Tuning a minibinder against a bacterial cytidine deaminase

The target is a bacterial cytidine deaminase, an enzyme that converts cytidine to uridine.

Target sequence: MLEERQRLLVDMARDAIRTRYSAGRHHVGCALVTRSGRIYTGVHLECTIGRITVCAEAVAIGAAATAGDAASIAAIVAVRQQGPDDPEPRIVSPCGMCREMIADYAPDAEIIVPGPDGARIASVQTLLPERYSRS

Starting design, an 85-residue minibinder: QEEEWYLYKLKFEYQGKEATIYFQALFKNDKIVDYNIIMMIGIDDAKMKVTLKKEGDKKYLLIDLEFSDGETKTFKSYKGYKVIQ

Predicted complex (target, then binder):
Amino acid sequence: MLEERQRLLVDMARDAIRTRYSAGRHHVGCALVTRSGRIYTGVHLECTIGRITVCAEAVAIGAAATAGDAASIAAIVAVRQQGPDDPEPRIVSPCGMCREMIADYAPDAEIIVPGPDGARIASVQTLLPERYSRS
Amino acid sequence: QEEEWYLYKLKFEYQGKEATIYFQALFKNDKIVDYNIIMMIGIDDAKMKVTLKKEGDKKYLLIDLEFSDGETKTFKSYKGYKVIQ
């Protein structure tokens, strides 16, 4: 069950995508919070060439990085909006590429993901077991 | 003391429609040292000035907004939210 601070972060992710929803371009919103409490948001970027589509998490992490704040990410969540009138964009798990980015930039962050009672908190270690390395 | 960010949400009517602004303010030693708008919903643009005020033993933020058409609105906010533990 989510704490109030975590529900606020989900609400921020929902409002981020609601204000920018665009069929075929923006369907997913993300919010993250740093250890100092600063919030960054992002929306996913759908592209004609699907392999260069950018996850909302990558956009939000990029905003934090541009601000010099990516090393301190404490929590992150993404939500998907089903259509322009979706009243409650649903929490989604990060895709595999975003799990790799979170492992690199925010290995200790709480990741809000779907759960049996709506949502749960995961670590990137549980979402990306036996992570690839060149050792 | 360390710097801490607090979240603020303003809901109001603008041009006959509901508008919302989320902003954060950074506090250090009882002073605002930075602030920024995170999102605007229902409005395209606004300039914001945030000032920390004290009246008696109460502290609050005075938020002055100026919209692109020159209209202004002023708000008092006594409560910010922490999004971090």

The structures and outcomes described here all come from computation and have not been checked by experiment.

The binder lays three strands across a target helix and the strand beside it. Binder L7, Y22, I38 and M39 gather around target M12 on the helix, and binder I41 reaches target D15 and T19. Binder W5 and Q24 meet the target stretch from S36 to I39, while the binder's tail, Y81 to Q85, covers nearby helix and strand residues.

Each mutant is made from, and compared with, the incumbent, meaning the best design so far. Edited residues always belong to the binder, and the residues they touch to the target.

1. The first mutant carries Q24Y and M39N. Q24 hydrogen-bonds to the backbone of target G37 and I39, and M39 rests on target M12, D15 and A16. Predicted affinity falls steeply, so the starting design stays. No reliable bound structure emerges, which leaves the cause uncertain, though both a backbone-binding amide and a nonpolar contact are removed.

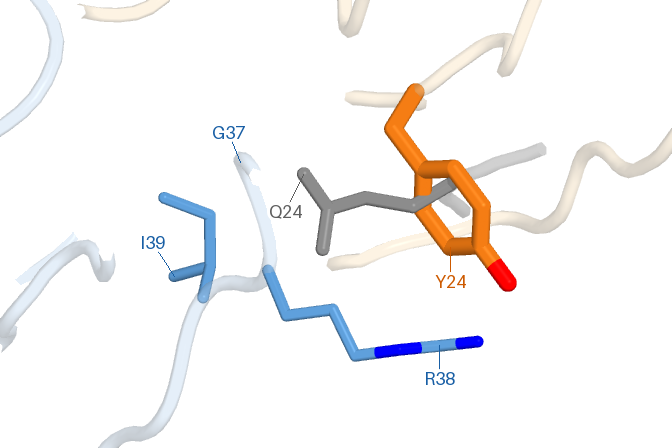
Q24Y beside target G37, R38 and I39, with the old side chain gray, the new one orange and target residues blue. Dashes in these pictures mark polar contacts in a single prediction; the text goes by what most predictions agree on, which may be fewer bonds.

2. L7I and I38W alter residues that lie against target M12, with L7 also touching target I39. This mutant is predicted to bind far worse and is dropped. The model cannot place it with confidence. Tryptophan's bulk or isoleucine's earlier branch may crowd the space around M12.

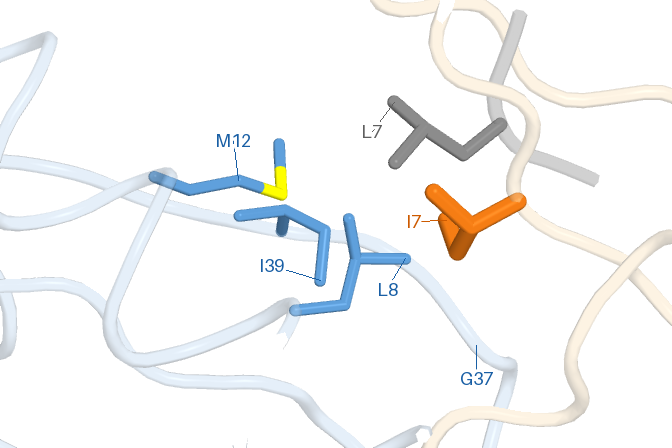
L7I with target L8, M12, G37 and I39.

3. Q24F replaces the backbone-binding glutamine, and M40T changes a residue that only grazes target T19. A large fall in predicted affinity rules the pair out. F24 merely brushes target R38, and T40 has no lasting contact. A phenyl ring cannot replace the amide's hydrogen bonds, which is the likely cost.

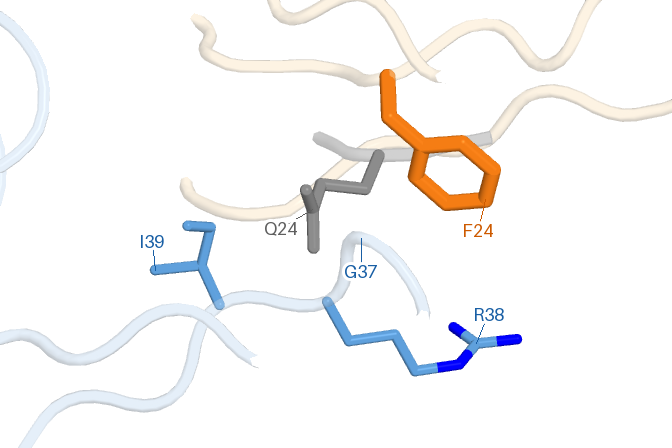
Q24F with target G37, R38 and I39.

4. Next come I41T, at the residue on target D15 and T19, and Q85Y, at the one on target R5. Predicted affinity falls, and the incumbent holds. Y85 spreads across target R5, V33, A74, A75 and E110, but T41 loses D15, and binder I84 leaves target R35 and G37. The ring may gain its contacts by displacing its neighbors.

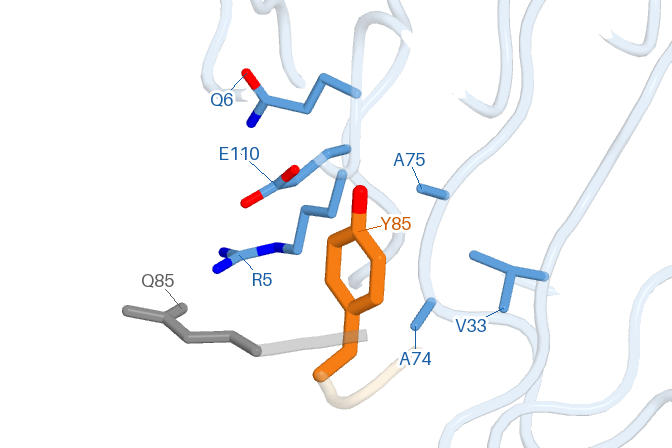
Q85Y with target R5, Q6, V33, A74, A75 and E110.

5. Q24M removes the amide that binds the target backbone, while I41S shrinks the side chain on target D15 and T19. The mutant is predicted to bind much worse and is discarded. M24 rests only on target G37, S41 hardly reaches T19, and binder W5 loses target S36 and R38. Matching glutamine's length seems insufficient without its polar tip.

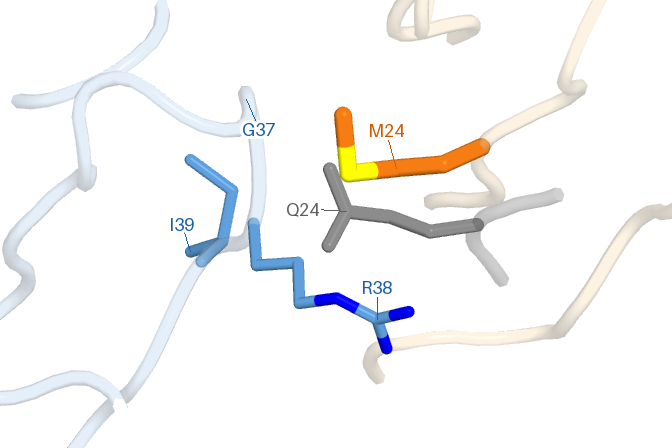
Q24M with target G37, R38 and I39.

6. Q24V shortens the residue at target G37 to I39, and I38H changes a neighbor of target M12. Predicted affinity falls, so neither is kept. V24 makes only glancing contact. H38 leaves M12 to lie on target R38 and I39 and hydrogen-bond to the I39 backbone, perhaps partly standing in for the glutamine.

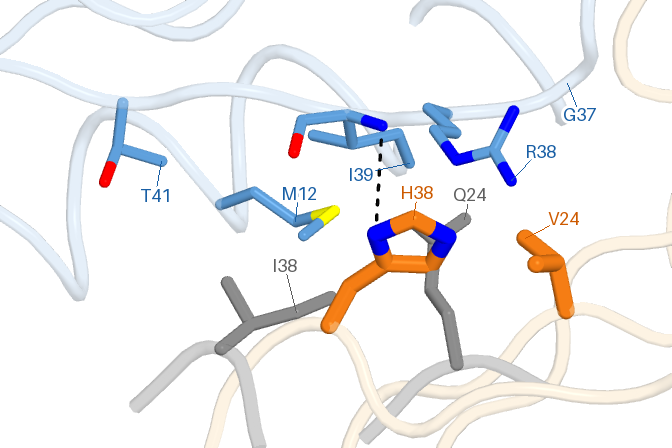
I38H and Q24V with target M12, G37, R38, I39 and T41.

7. I41S returns with I84D, exchanging isoleucines that touch target D15 and T19, and target R35 and G37, respectively. The result is predicted to bind worse and is set aside. S41 keeps only D15, and D84 touches R35 without forming a salt bridge. Both sites probably give up nonpolar packing for little return.

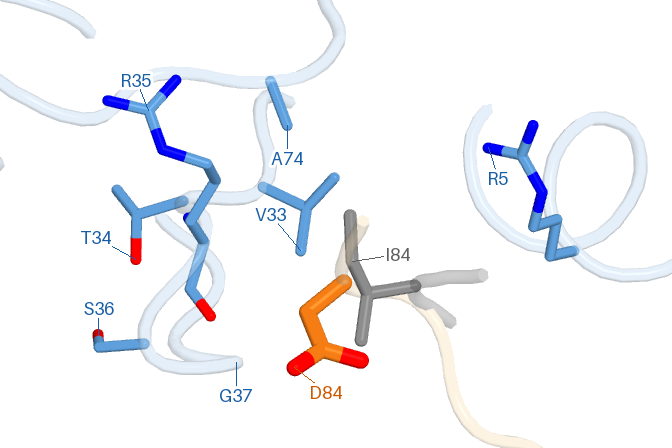
I84D with target R5, V33, T34, R35, S36, G37 and A74.

8. N36D charges a residue at the fringe of target R38, and I84V trims the one on target R35 and G37. Predicted affinity rises, and this mutant becomes the incumbent. D36 forms a salt bridge with R38, V84 preserves the old contacts, and binder Y81 gains target E4. The charge pair is a plausible cause, though the edits are not tested separately.

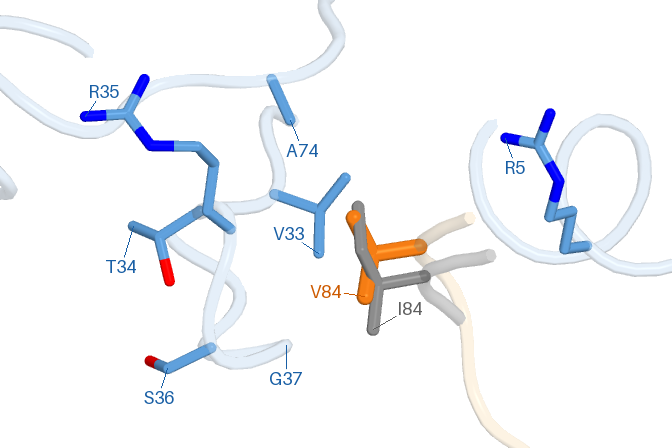
I84V with target R5, V33, T34, R35, S36, G37 and A74.

9. M39Q changes the residue on target M12, D15 and A16, and V83M lengthens the one on target L9, V33 and I39. Predicted affinity is essentially unchanged, so the incumbent remains. Q39 hydrogen-bonds to the M12 backbone but loses A16. M83 touches target R5, L8, L9 and I39. A gain at one site may offset a loss at the other, or both may be neutral.

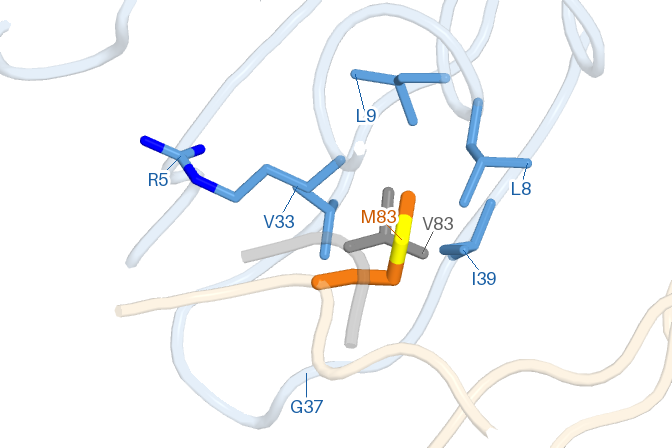
V83M with target R5, L8, L9, V33, G37 and I39.

10. Q15K alters a loop residue with no regular target contact, and Q24S shortens the backbone-binding glutamine. Predicted affinity falls sharply, and the mutant is dropped. K15 stays clear of the target, while S24 just skims target G37. Serine can hydrogen-bond but is probably too short to do so here.

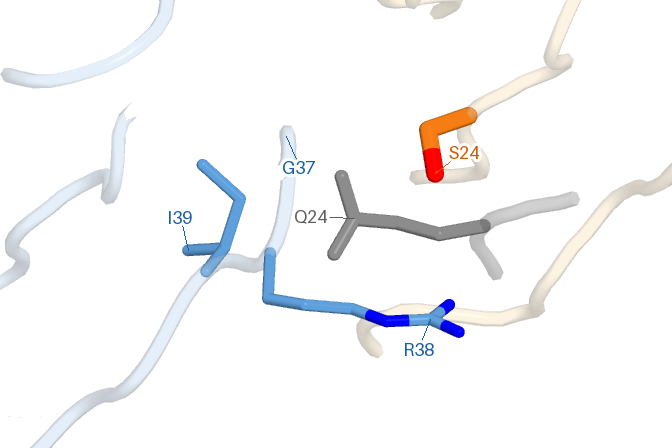
Q24S with target G37, R38 and I39.

11. Q24E turns the amide at target G37 to I39 into an acid, and V83I enlarges the residue on target L9, V33 and I39. This mutant is predicted to bind worse and is not kept. E24 forms a salt bridge with target R38 and retains the I39 backbone bond, but loses the G37 bond, plausibly because a carboxylate cannot donate a hydrogen. I83 gains target L8 but leaves L9 and I39.

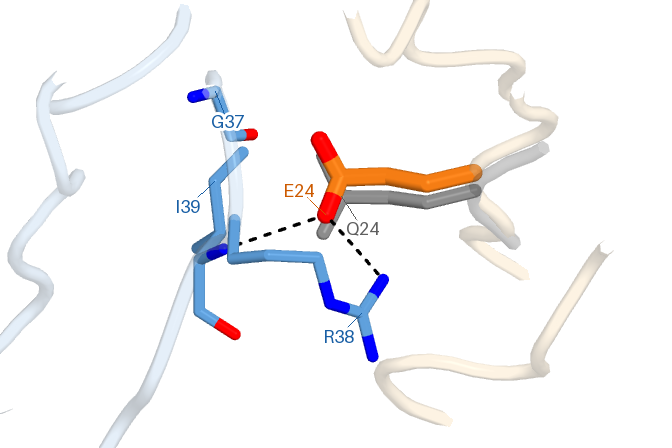
Q24E with target G37, R38 and I39.

12. M40K changes the residue skirting target T19, and V83L the one on target L9, V33 and I39. The incumbent stays, as predicted affinity falls. Both new side chains touch what their predecessors did. Binder W5 loses target S36, and binder D36 loses packing on target R38, but the contacts offer no clear explanation.

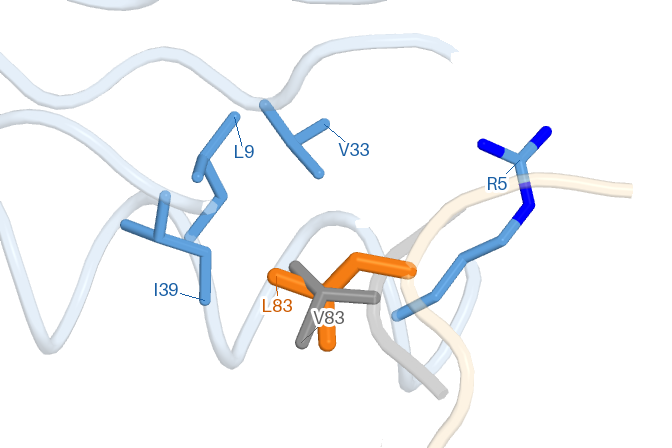
V83L with target R5, L9, V33 and I39.

13. E3D shortens a residue that grazes target S36, and W5A removes the ring lying over target S36, G37 and R38. Predicted affinity falls a long way, and both edits are discarded. D3 drifts out of contact and A5 keeps only G37, while binder Q24 and D36 stop packing on R38. The tryptophan may help hold this whole patch together.

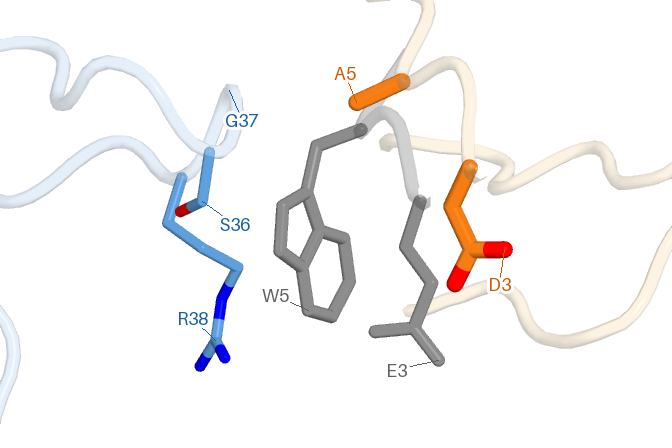
W5A and E3D with target S36, G37 and R38.

14. W5E and Q24W replace the ring over target S36 to R38 and the amide bonded to the adjoining backbone. The mutant is predicted to bind far worse and is rejected. No dependable structure is found, but a tryptophan at position 24 apparently cannot make up for the lost groups.

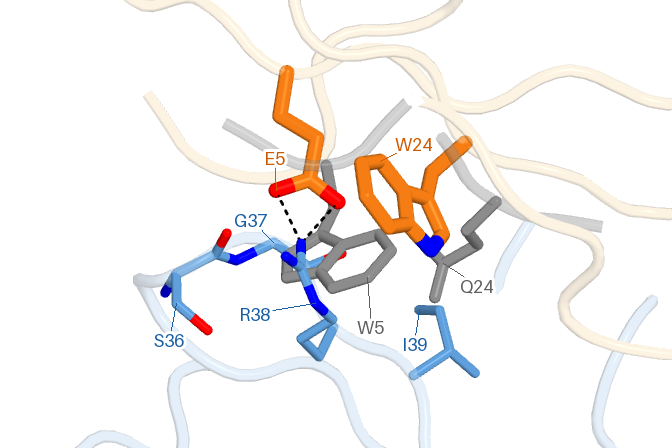
W5E and Q24W with target S36, G37, R38 and I39.

15. Y22 lies on target M12 and hydrogen-bonds to target D15. Y22F removes its hydroxyl, while Q24L makes the backbone-binding position nonpolar. Predicted affinity falls heavily, leaving the incumbent in place. The bound arrangement is uncertain, though neither new side chain can supply the old hydrogen bonds.

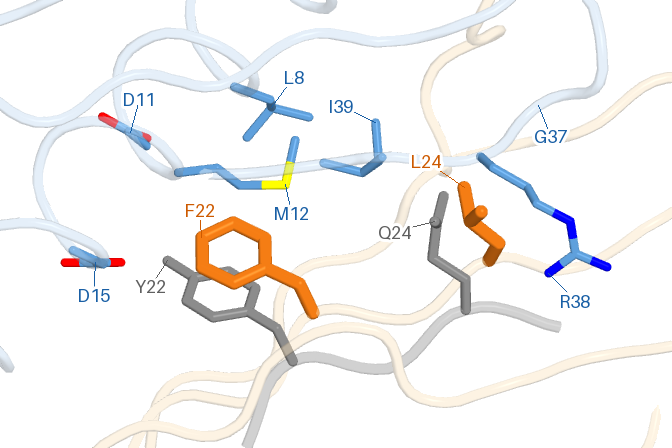
Y22F and Q24L with target L8, D11, M12, D15, G37, R38 and I39.

16. Y22F again removes the hydroxyl bonded to target D15, now with Q24T at the target backbone. This pair too is predicted to bind much worse and is dropped, without a trustworthy structure. Threonine may lack the reach required. Since Y22F appears only alongside edits to Q24, its own cost is unknown.

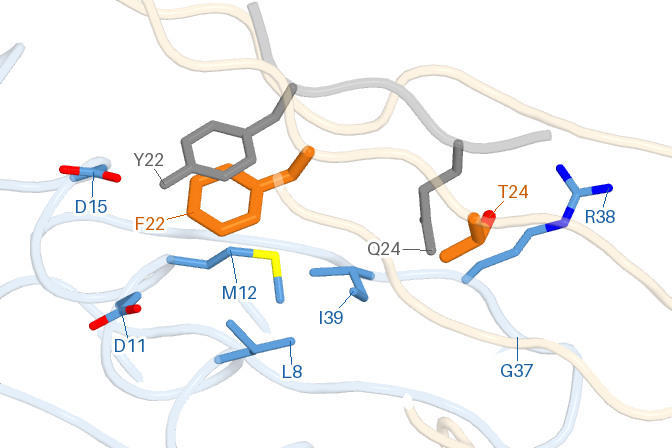
Y22F and Q24T with target L8, D11, M12, D15, G37, R38 and I39.

17. Q24R and V83K put positive charges at the residues facing target G37 to I39 and target L9, V33 and I39. A steep fall in predicted affinity leaves the incumbent standing. R24 bonds to the backbone of target S36 and G37 but loses I39 and sits close to the like-charged R38. K83 bonds to the G37 backbone and leaves L9. Repulsion and a charge on a nonpolar patch probably outweigh these bonds.

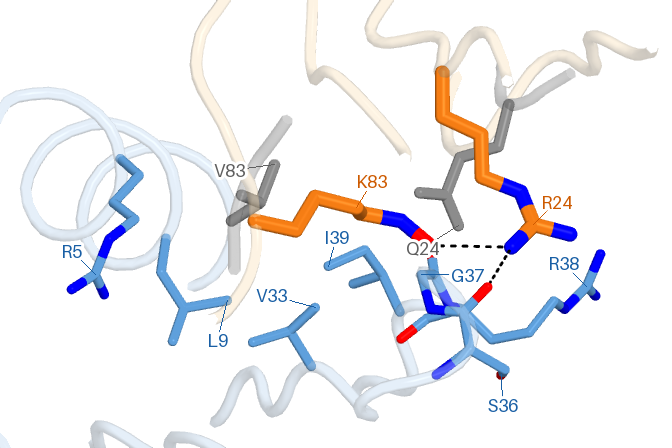
Q24R and V83K with target R5, L9, V33, S36, G37, R38 and I39.

18. I41V trims the residue on target D15 and T19, and V83M extends the one on target L9, V33 and I39. Predicted affinity rises, making this the new incumbent. V41 keeps D15, and M83 spans target R5, L8, L9 and I39. Binder K9 gains a salt bridge with target D11, and binder Q24 a hydrogen bond to target R38, although binder W5 loses target S36. Methionine's reach may help, but V83M gave no net gain alongside M39Q, so the credit stays with the pair.

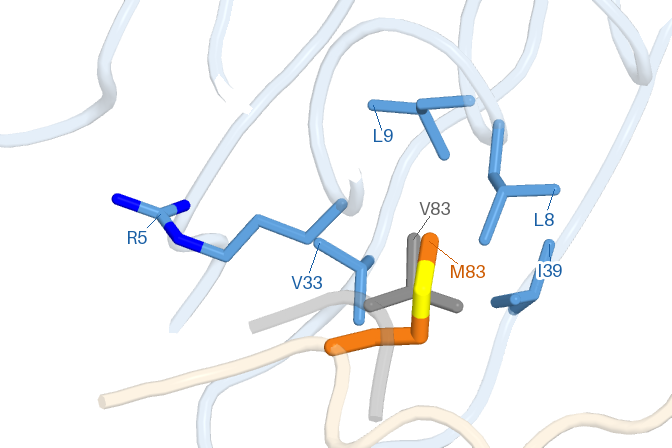
V83M with target R5, L8, L9, V33 and I39.

The last incumbent is the best overall. It carries N36D, I41V, V83M and I84V, and is predicted to bind far better than the starting design.

Final sequence: QEEEWYLYKLKFEYQGKEATIYFQALFKNDKIVDYDIIMMVGIDDAKMKVTLKKEGDKKYLLIDLEFSDGETKTFKSYKGYKMVQ

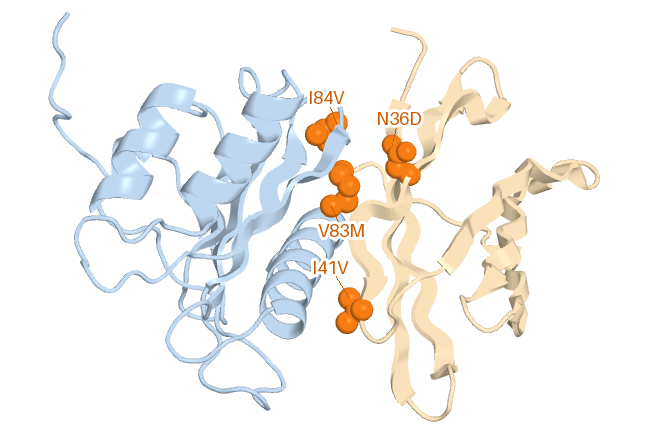
The whole final complex, with the target pale blue, the binder pale orange and side chains that differ from the start as orange spheres.

What does this target want? Because every edit came with a partner, the lessons are inferences, but the predictions most consistently favor glutamine at binder position 24, bonded to the backbone of target G37 and I39. Every mutant replacing it is predicted to bind worse, and the milder losses are those that retain a bond to the I39 backbone. Beside it, the predictions favor binder W5 over target G37 and R38, and an acid at binder position 36 to pair with R38.

Along the helix, the favored design surrounds target M12 with binder L7, Y22, I38 and M39, bonds Y22 to target D15, and keeps position 41 small and nonpolar. Salt bridges from binder K9 and K79 to target D11 and E4 complete this side. In the tail, the predictions favor flexible methionine at position 83 and compact valine at 84. They argue against shrinking W5, adding bulk at position 38, placing a positive charge near target R38, and making positions 41, 83 or 84 polar.